# Antibody Fv replacements against coenzyme F420H(2) oxidase

The target was coenzyme F420H(2) oxidase (FprA) from Methanobrevibacter arboriphilus.

Target sequence: VTIVYDTMHYSTQKMAHEIAEGIMAEGYDVEMFFLHEDERSEIVKSILDSKAIAIGAPTINDEPYPSIGDLMYYLKGLRFERTGIKRKAVTFGSMGGKGGTPASLGKDLGEYGFDVVDTCEVYYVPDEEENKACFKLGQKLVEEAKKI

Starting Fv, numbered sequentially along each chain: VH: QVQLVQSGAEVKKPGASVKVSCKASGYTFTHYYIHWVRQAPGQGLEWMGRINPSSGSTKYAPRLQDRVTMTRDTSTSTVYMELSSLRSEDTAVYYCARGYYYGSGFDYWGQGTTVTVSS VL: DVVMTQSPLSLPVTLGQPASISCKSSQSLVYSDGNTYLNWFQQRPGQSPRRLIYKVSNRDSGVPDRFSGSGSGTDFTLKISRVEAEDVGVYYCMQGTHFPYTFGQGTRLEIK

The two are predicted to dock like this:
């Protein structure tokens, strides 16, 4: 399973960590990538080798970060619908205002050939219940991926 | 408690290689990058590179790219840094450090490993 | 590589007096996300470095409020409002905006 995220703040990274813990609790390996530090070619290679992905970004001024947009544009060009495998996906993020980035990313991934099974969005910093929800999201992603 | 514990001091001859370990505890190993920074005697700090312990993906300072290799073992929560073709100017204290965001520095550091390269 | 230039390189200070350390970069440290990744580290004698300040002005947990960071673009300052004996050591600025990460030369703070 491949997790890719971007963040300016601790919140989205915390969510990514909780999702990863949920995946690892099911006995699966996770490759995590932070868009500002990791190379896009390695991220794409990991996605191509995976049956399941999680993509996260914060909502800043009600818009996703440019680095996420760049990755999404690249994924669009790869035509995943042609691979014969409908990979599972979740999206996540934190917000300080209007929100909606996880839903928007999910819509785009669906158009690119992914089966988006759920989203998770929190206000500012995830509380204890929201942390548990991210953990369960990771578990759900694995459960859906096993059906492939 | 977050801890990074490094392997002990090494004395090497020019042309040899050294492999320094950094064992992490107190947190989920795969959630944070591990960076390596070295400090020659009486000198400043030099960033050498970093590894993503989740994927094994690496990024090295261009000056060291041809001689440095970073690896990890997720089963032991350990990162390794290997520096080959050692020269006297590689004599330094080598630190591993945990990174959170790219660019924001390092919040926890290992105790340092002294590597001495002498004839 | 971005060159980070600290001044002064040696800073003898009387106990209880203020101290100020300058760090200048050869390029703007403003990243495309709007953040400025300029960090300050302290290395006490015989110890590993410790982060004091990240993103120009944010103090790390456990760092006394007598430490403050400021600046923008290419010019940055670390200030200690009242120097204490435990502040002896070497202070480094580091930029994390441009690859590879680079440090300043260090400023050795000593009590005179």
């Amino acid at each position: 399973v491949t997790i890719v995220y971007d963040t300016m703040h601790y919140s989205t990274q915390k969510m990514a960590h909780e999702i990863a813990e949920g995946i690892m609790a099911e006995g699966y390996d996770v490759e995590m990538f932070f868009l500002h530090e990791d190379e896009r070619s390695e991220i794409v290679k990991s996605i191509l080798d995976s049956k399941a992905i999680a993509i996260g970004a914060p909502t800043i001024n009600d818009e996703p970060y440019p680095s996420i947009g760049d990755l999404m544009y690249y994924l669009k060009g790869l035509r995943f619908e042609r691979t014969g495998i409908k990979r599972k996906a979740v999206t996540f993020g934190s917000m300080g205002g209007k929100g909606g980035t996880p839903a928007s990313l999910g819509k785009d991934l669906g158009e690119y050939g992914f089966d988006v099974v759920d989203t998770c969005e929190v206000y500012y910093v995830p509380d204890e219940e929201e942390n548990k929800a991210c953990f369960k999201l990771g578990q759900k992603l694995v459960e859906e991926a096993k059906k492939i | 408690q977050v801890q990074l514990v490094q392997s002990g001091a090494e004395v090497k001859k020019p042309g040899a290689s050294v492999k320094v370990s950094c064992k992490a505890s107190g947190y989920t190993f795969t959630h944070y990058y591990i960076h390596w920074v070295r400090q020659a005697p009486g000198q400043g700090l030099e960033w050498m590179g970093r590894i993503n312990p989740s994927s094994g993906s690496t990024k090295y300072a261009p000056r060291l790219q041809d001689r440095v290799t970073m690896t990890r073992d997720t089963s032991t929560s350990t990162v390794y840094m290997e520096l080959s073709s050692l020269r006297s100017e590689d004599t330094a204290v080598y630190y591993c450090a945990r990174g959170y965001y790219y660019g924001s520095g390092f919040d926890y550091w290992g105790q340092g490993t002294t590597v001495t390269v002498s004839s | 590589d971005v060159v980070m230039t600290q001044s002064p390189l040696s800073l003898p200070v009387t106990l209880g007096q203020p101290a100020s350390i300058s760090c200048k970069s050869s390029q703007s440290l403003v990243y495309s996300d709007g953040n400025t990744y300029l960090n300050w580290f302290q290395q006490r004698p015989g110890q590993s470095p410790r982060r004091l300040i990240y993103k120009v002005s944010n103090r790390d947990s456990g760092v006394p409020d007598r430490f403050s960071g400021s600046g923008s673009g290419t010019d940055f300052t670390l200030k200690i409002s009242r120097v204490e004996a435990e502040d002896v050591g070497v202070y480094y600025c580091m930029q994390g905006t441009h690859f590879p990460y680079t440090f300043g030369q260090g400023t050795r703070l000593e009590i005179k």

All structures and outcomes below were computed from predicted complexes assessed at the interface, and none was measured.

## Heavy-chain CDR3 and the light-chain loops

Design 1 combined heavy-chain Y102M with light-chain D33S and Y101L, and ranked as poorly as the starting Fv, which remained the baseline. Neither antibody could be placed reliably on the target, so no contacts could be compared.

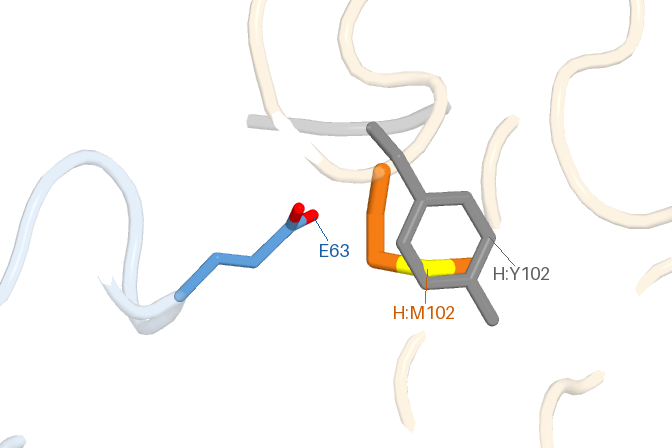
Heavy-chain Y102M near target E63, with the old binder laid onto the new pose, the old side chain gray, the new one orange and the target blue. Here and below, any dashes link polar atoms that lie close in one sampled model; only those that persist from model to model count as bonds in the text.

Design 2 made the heavy-chain CDR3 replacements G99V, Y100S and Y102W. It ranked far better and became the baseline. The Fv now had a defined pose, in which W102 lay against target F34, H36 and E37 and hydrogen-bonded to E37. S100 only grazed target Q13, and V99 had no consistent partner. Tryptophan offers a broad ring and an NH donor, a plausible match for this aromatic and acidic patch, while valine in place of glycine may have stiffened the loop. Their separate contributions were not resolved.

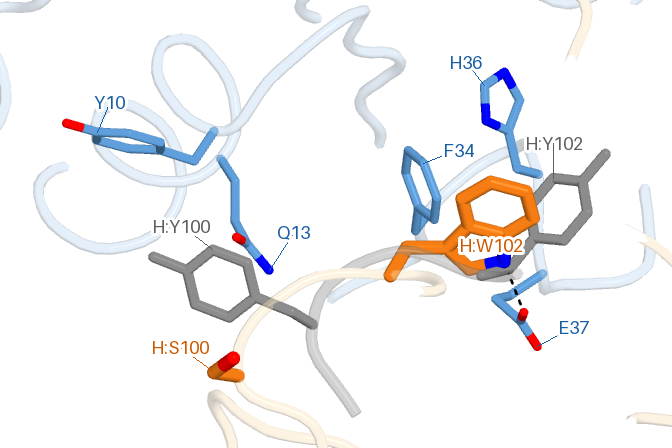
Heavy-chain Y102W and Y100S with target Y10, Q13, F34, H36 and E37.

Design 3, heavy-chain V99M alone, left the ranking essentially unchanged and was not kept. The longer methionine just reached target E37. Heavy-chain K59 gained a salt bridge to target E39, among other additions, while light-chain Y31 lost its hydrogen bond to target H36. Extra nonpolar length here appeared to offer little.

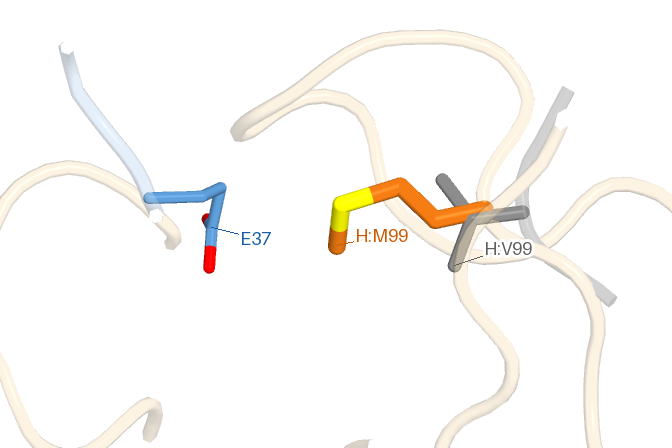
Heavy-chain V99M beside target E37.

Design 4 joined heavy-chain V99R and S100Y with light-chain D33Y and ranked about level with the baseline, which stood. Heavy-chain R99 formed a salt bridge with target E37, and Y100 rested on target Y10 while making a backbone hydrogen bond to target Q13. Light-chain residue 33 moved from target M8 to Y65 and P66. Light-chain N35 lost its bond to the target M8 backbone, which may have offset these gains.

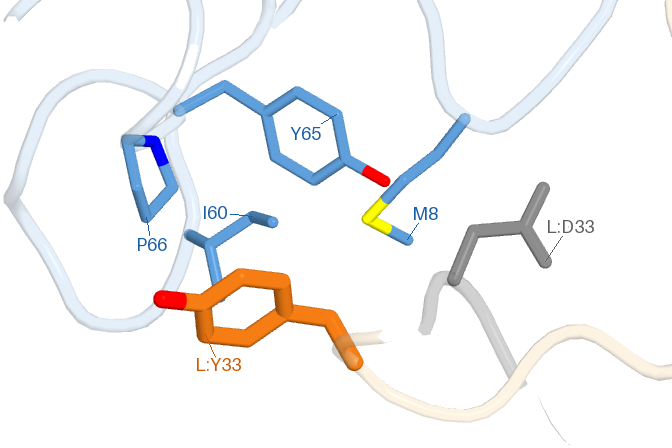
Light-chain D33Y with target M8, I60, Y65 and P66.

Design 5 paired light-chain S32D and D33Y; it ranked worse and was dropped. D32 touched and hydrogen-bonded to target Y65, where serine had made no lasting contact. Y33 kept the aspartate's contact with target M8, added I60 and Y65, and bonded to the Y65 backbone. These added contacts did not explain the decline, although partly burying the new carboxylate may have carried a cost.

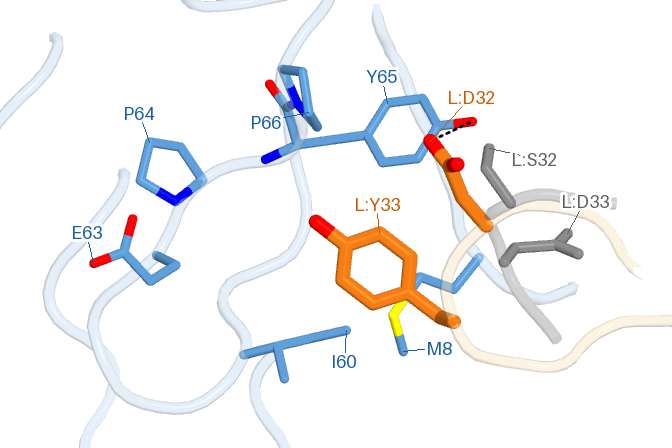
Light-chain S32D and D33Y with target M8, I60, Y65 and neighboring residues.

## Heavy-chain CDR2 and CDR3 with light-chain positions

Design 6 carried heavy-chain S55G with light-chain R59L and F99R. The ranking hardly moved, and the baseline was retained. Glycine gave up serine's packing against target E31 and F33, leaving only a glancing contact with E31. In the light chain, R99 formed a salt bridge to target E37 where phenylalanine had no regular partner, and position 59 stayed out of contact. Hydrogen bonds to target M8, H36 and D38 were lost elsewhere, so gains and losses may have balanced.

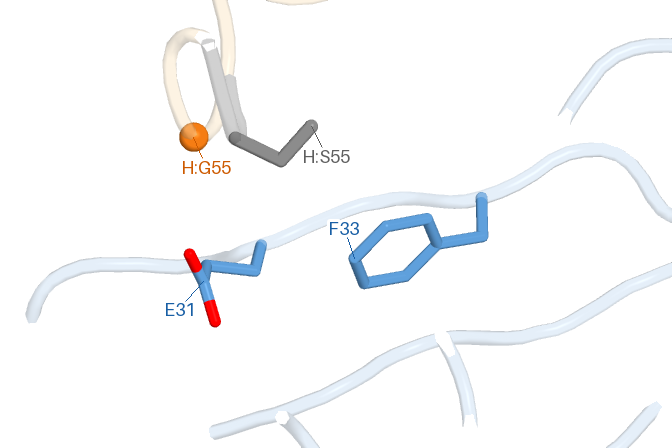
Heavy-chain S55G with target E31 and F33.

Design 7, with heavy-chain Y101I and light-chain Y37L, ranked about the same and was set aside. Heavy-chain Y101 had lain along target T7, H9 and Y10, whereas isoleucine met target Y5, T7, Q13 and F34. Light-chain L37 newly reached target M8, but heavy-chain R50 lost its salt bridge to target E37. The aliphatic side chains seemed to redistribute contacts without improving the fit.

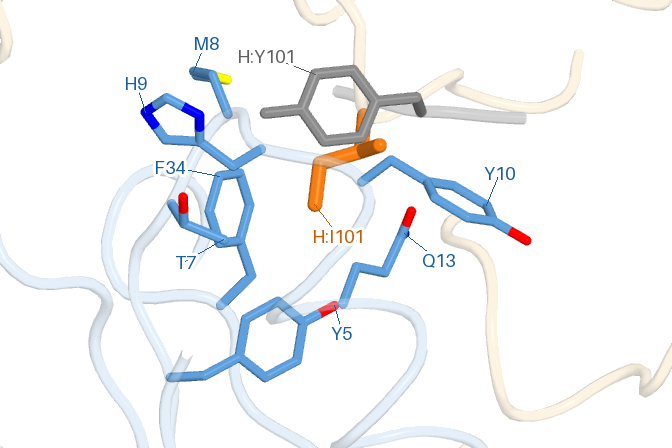
Heavy-chain Y101I with target Y5, T7, H9, Y10, Q13 and F34.

Design 8 combined heavy-chain S100Y with light-chain R59L and ranked better, becoming the baseline. Where serine had only brushed target Q13, the restored tyrosine made a backbone hydrogen bond to it and both packed against and hydrogen-bonded to target Y10. Light-chain position 59 remained off the target. Aromatic contact with Y10 was therefore the likelier explanation, but the replacement was not isolated, and it had brought no net gain with different companions in design 4.

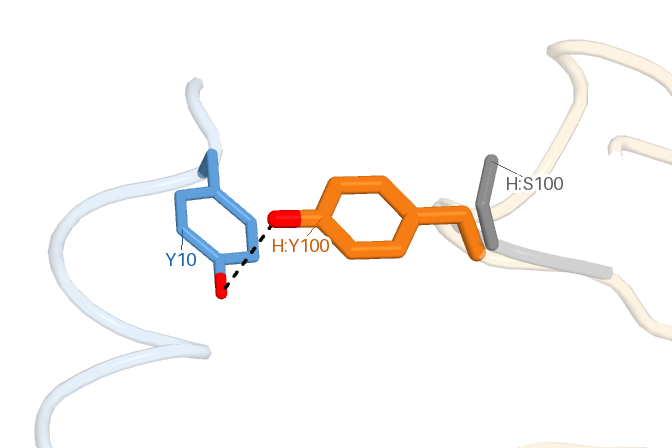
Heavy-chain S100Y beside target Y10.

## The CDR1 loops and accompanying positions

Design 9 introduced heavy-chain H31L, S55F and Y100Q with light-chain N35Y. It ranked worse and was discarded. Heavy-chain H31 had hydrogen-bonded to target E21 and the H17 backbone; leucine extended the packing along this helix to M24 but could make neither side-chain bond. Heavy-chain Q100 lost the contacts with target Y10, while F55 spread from target F33 to E31 and E42. Light-chain Y35 traded a bond to the target M8 backbone for one to H9 and lay against both residues. Lost polar and aromatic interactions may have outweighed the added bulk, though no single replacement could be blamed.

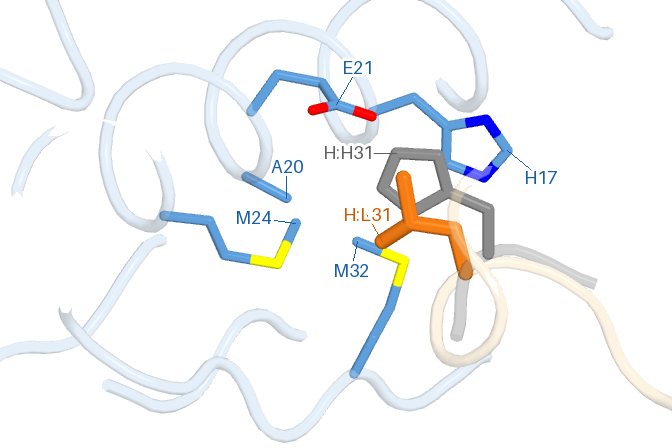
Heavy-chain H31L with target H17, A20, E21, M24 and M32.

Design 10 brought together heavy-chain V99I and light-chain D33Y, Y37W, K55E and F99R. It ranked better, and all five were carried forward. Light-chain D33 had touched target H36 and Y65; tyrosine kept these, added target D6 and M8, and hydrogen-bonded to D6 and H36. A neutral phenol plausibly suited the vicinity of an aspartate better than another carboxylate did. Light-chain R99 again formed a salt bridge with target E37, and the other three positions had no stable contact before or after.

The gain came despite heavy-chain W102 losing contact with target E37 and heavy-chain Y100 losing its hydrogen bond to target Y10. Both D33Y and F99R had appeared in designs that did not improve, so any benefit probably depended on the combination.

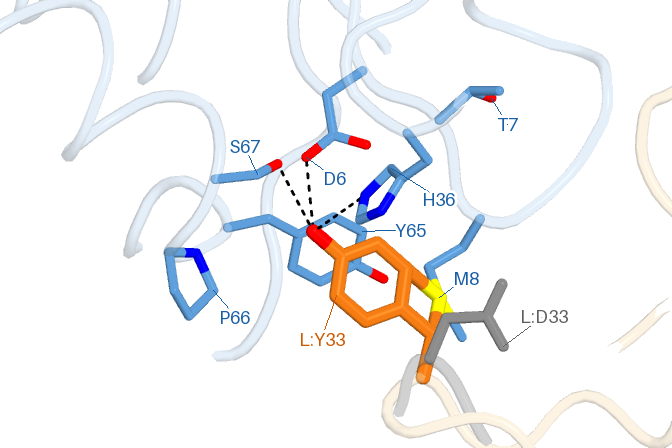
Light-chain D33Y with target D6, T7, M8, H36 and Y65.

Design 11 comprised heavy-chain Y32W and light-chain N35K and W37Y. It ranked on a par with the baseline and was not adopted. Either aromatic residue at heavy-chain 32 leaned on target H17, so the larger ring found no new partner. Light-chain K35 bonded to target H9 in place of asparagine's bond to the M8 backbone, and light-chain position 37 remained without a regular contact.

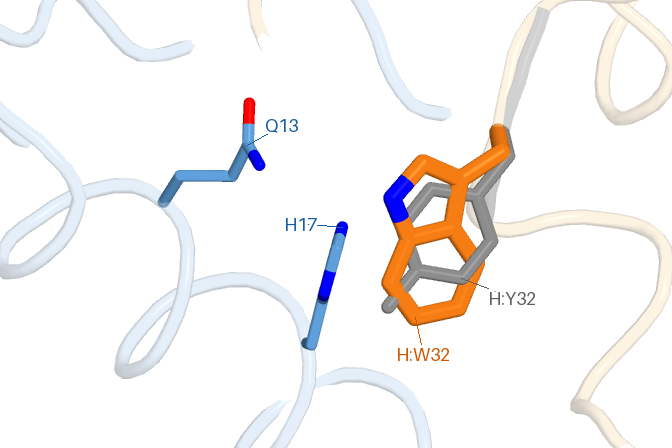
Heavy-chain Y32W with target Q13 and H17.

Design 12, heavy-chain H31F with S55N, made no appreciable difference to the ranking, and the baseline stayed. F31 covered more of the target helix, adding A20 and M24 along with nearby M32, but forfeited histidine's side-chain hydrogen bonds. N55 kept serine's contact with target F33, added E31 and bonded to the M32 backbone. Heavy-chain Y33 meanwhile lost its contacts with target F34. The new interactions apparently did no more than compensate for the old.

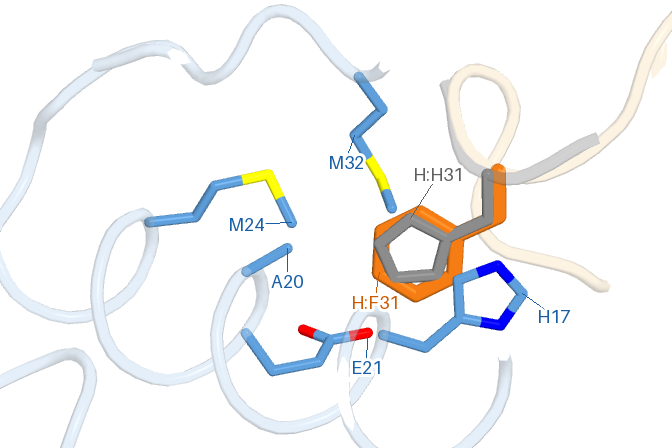
Heavy-chain H31F with target H17, A20, E21, M24 and M32.

## Around target E37 and the M8–Y10 loop

Design 13 combined heavy-chain I99L with light-chain W37Y and Y101R, ranked worse and was not kept. Light-chain R101 turned a marginal contact with target E37 into a salt bridge, while heavy-chain L99 and light-chain Y37 only skimmed target E37 and M8, respectively. Heavy-chain K59, however, lost its bond to the target E37 backbone and its packing and salt bridge with E39. Light-chain R99 already paired with target E37 in the baseline, so another arginine may have crowded the charged network.

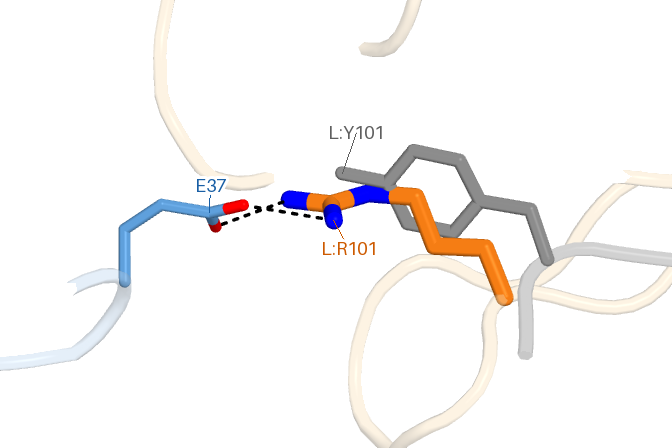
Light-chain Y101R beside target E37.

Design 14 made only the light-chain replacements N35K and W37Y. It ranked slightly better and became the baseline. Lysine again exchanged the bond to the target M8 backbone for one to H9, whose imidazole can accept a hydrogen bond, and Y37 had no persistent contact. Heavy-chain W102 recovered its packing and hydrogen bond with target E37. Design 11 had shown the same changes and differed only by heavy-chain Y32W, suggesting that the larger ring had canceled a small benefit.

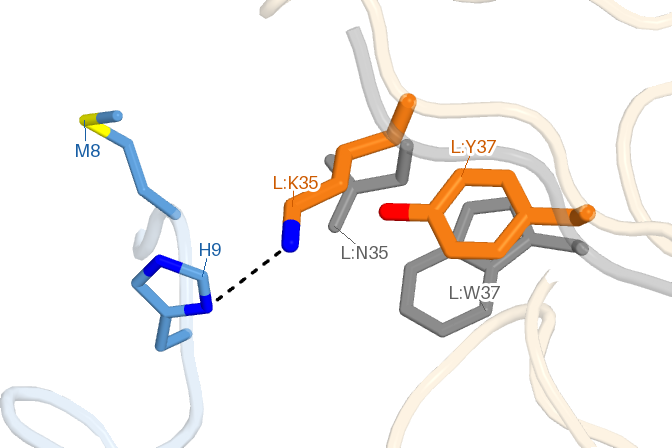
Light-chain N35K and W37Y with target M8 and H9.

## The rim of the interface

Design 15 placed R63Q in the heavy-chain framework and S104R in heavy-chain CDR3. The pair ranked worse, leaving the baseline in place. Position 63 did not engage the target in either form, and R104 gained only a faint contact with target Y10. Heavy-chain H31, S55 and Y101 lost packing against target E21, E31 and T7, respectively. A bulky charge with no acidic partner may have shifted the pose, although a framework effect could not be excluded.

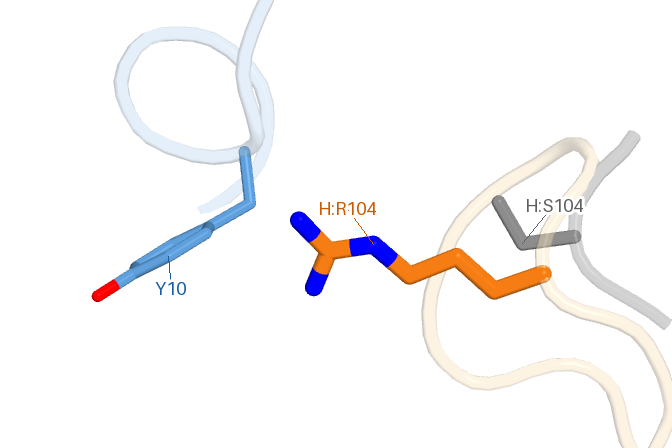
Heavy-chain S104R near target Y10.

Design 16, light-chain S32T alone, ranked about even with the baseline and was not adopted. Threonine, larger by a methyl group, settled against target Y65, which serine had not reliably reached. As in design 5, added contact between this position and Y65 brought no improvement.

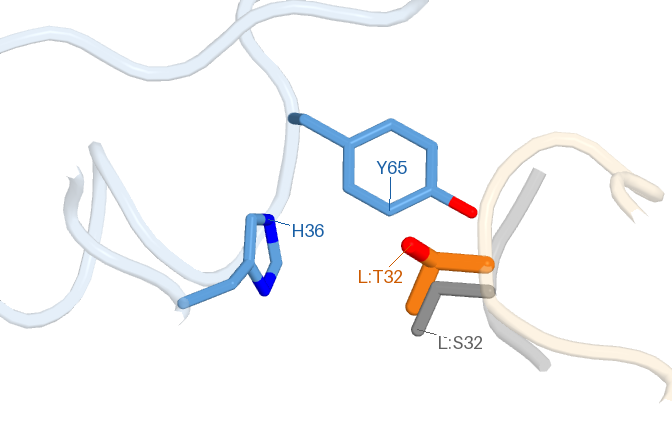
Light-chain S32T with target H36 and Y65.

## The complete interface

Design 14 was the best overall and ranked far better than the starting Fv, with moderate confidence in its predicted interface. It differed from the start by heavy-chain G99I and Y102W and light-chain D33Y, N35K, K55E, R59L and F99R. Heavy-chain Y100 and light-chain Y37 had both been replaced and later restored.

Final Fv: VH: QVQLVQSGAEVKKPGASVKVSCKASGYTFTHYYIHWVRQAPGQGLEWMGRINPSSGSTKYAPRLQDRVTMTRDTSTSTVYMELSSLRSEDTAVYYCARIYYWGSGFDYWGQGTTVTVSS VL: DVVMTQSPLSLPVTLGQPASISCKSSQSLVYSYGKTYLNWFQQRPGQSPRRLIYEVSNLDSGVPDRFSGSGSGTDFTLKISRVEAEDVGVYYCMQGTHRPYTFGQGTRLEIK

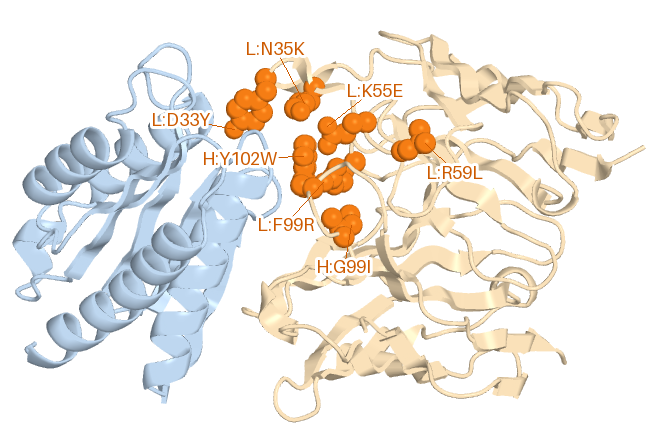
The whole final complex, with the target pale blue, the Fv pale orange and side chains that differ from the start as orange spheres.

The predictions favored an aromatic heavy-chain CDR3, with W102 against target F34, H36 and E37, Y100 against target Y10, and Y101 along the target T7–Y10 loop. Valine, isoleucine and methionine were all tolerated at heavy-chain 99 despite little direct contact. In light-chain CDR1, the preferred combination offered rings and hydrogen-bond donors: Y31 toward target H36, Y33 toward target D6, T7, M8 and Y65, and, by a small margin, K35 toward target H9.

At the target's acidic E37–E39 stretch, the models favored positive charge from heavy-chain R50 and K59 and light-chain R99, supported by hydrogen bonds from heavy-chain Y33 and N52. Heavy-chain H31 supplied both packing and polar bonds to target H17 and E21, and designs with nonpolar residues there did no better.

The predictions disfavored combinations that added a further arginine at light-chain 101 or heavy-chain 104, put aspartate at light-chain 32, or removed heavy-chain H31 and Y100 together, although none of these changes was tested alone. Extra contacts were an unreliable guide by themselves, because a new interaction at one position often came with the loss of another elsewhere.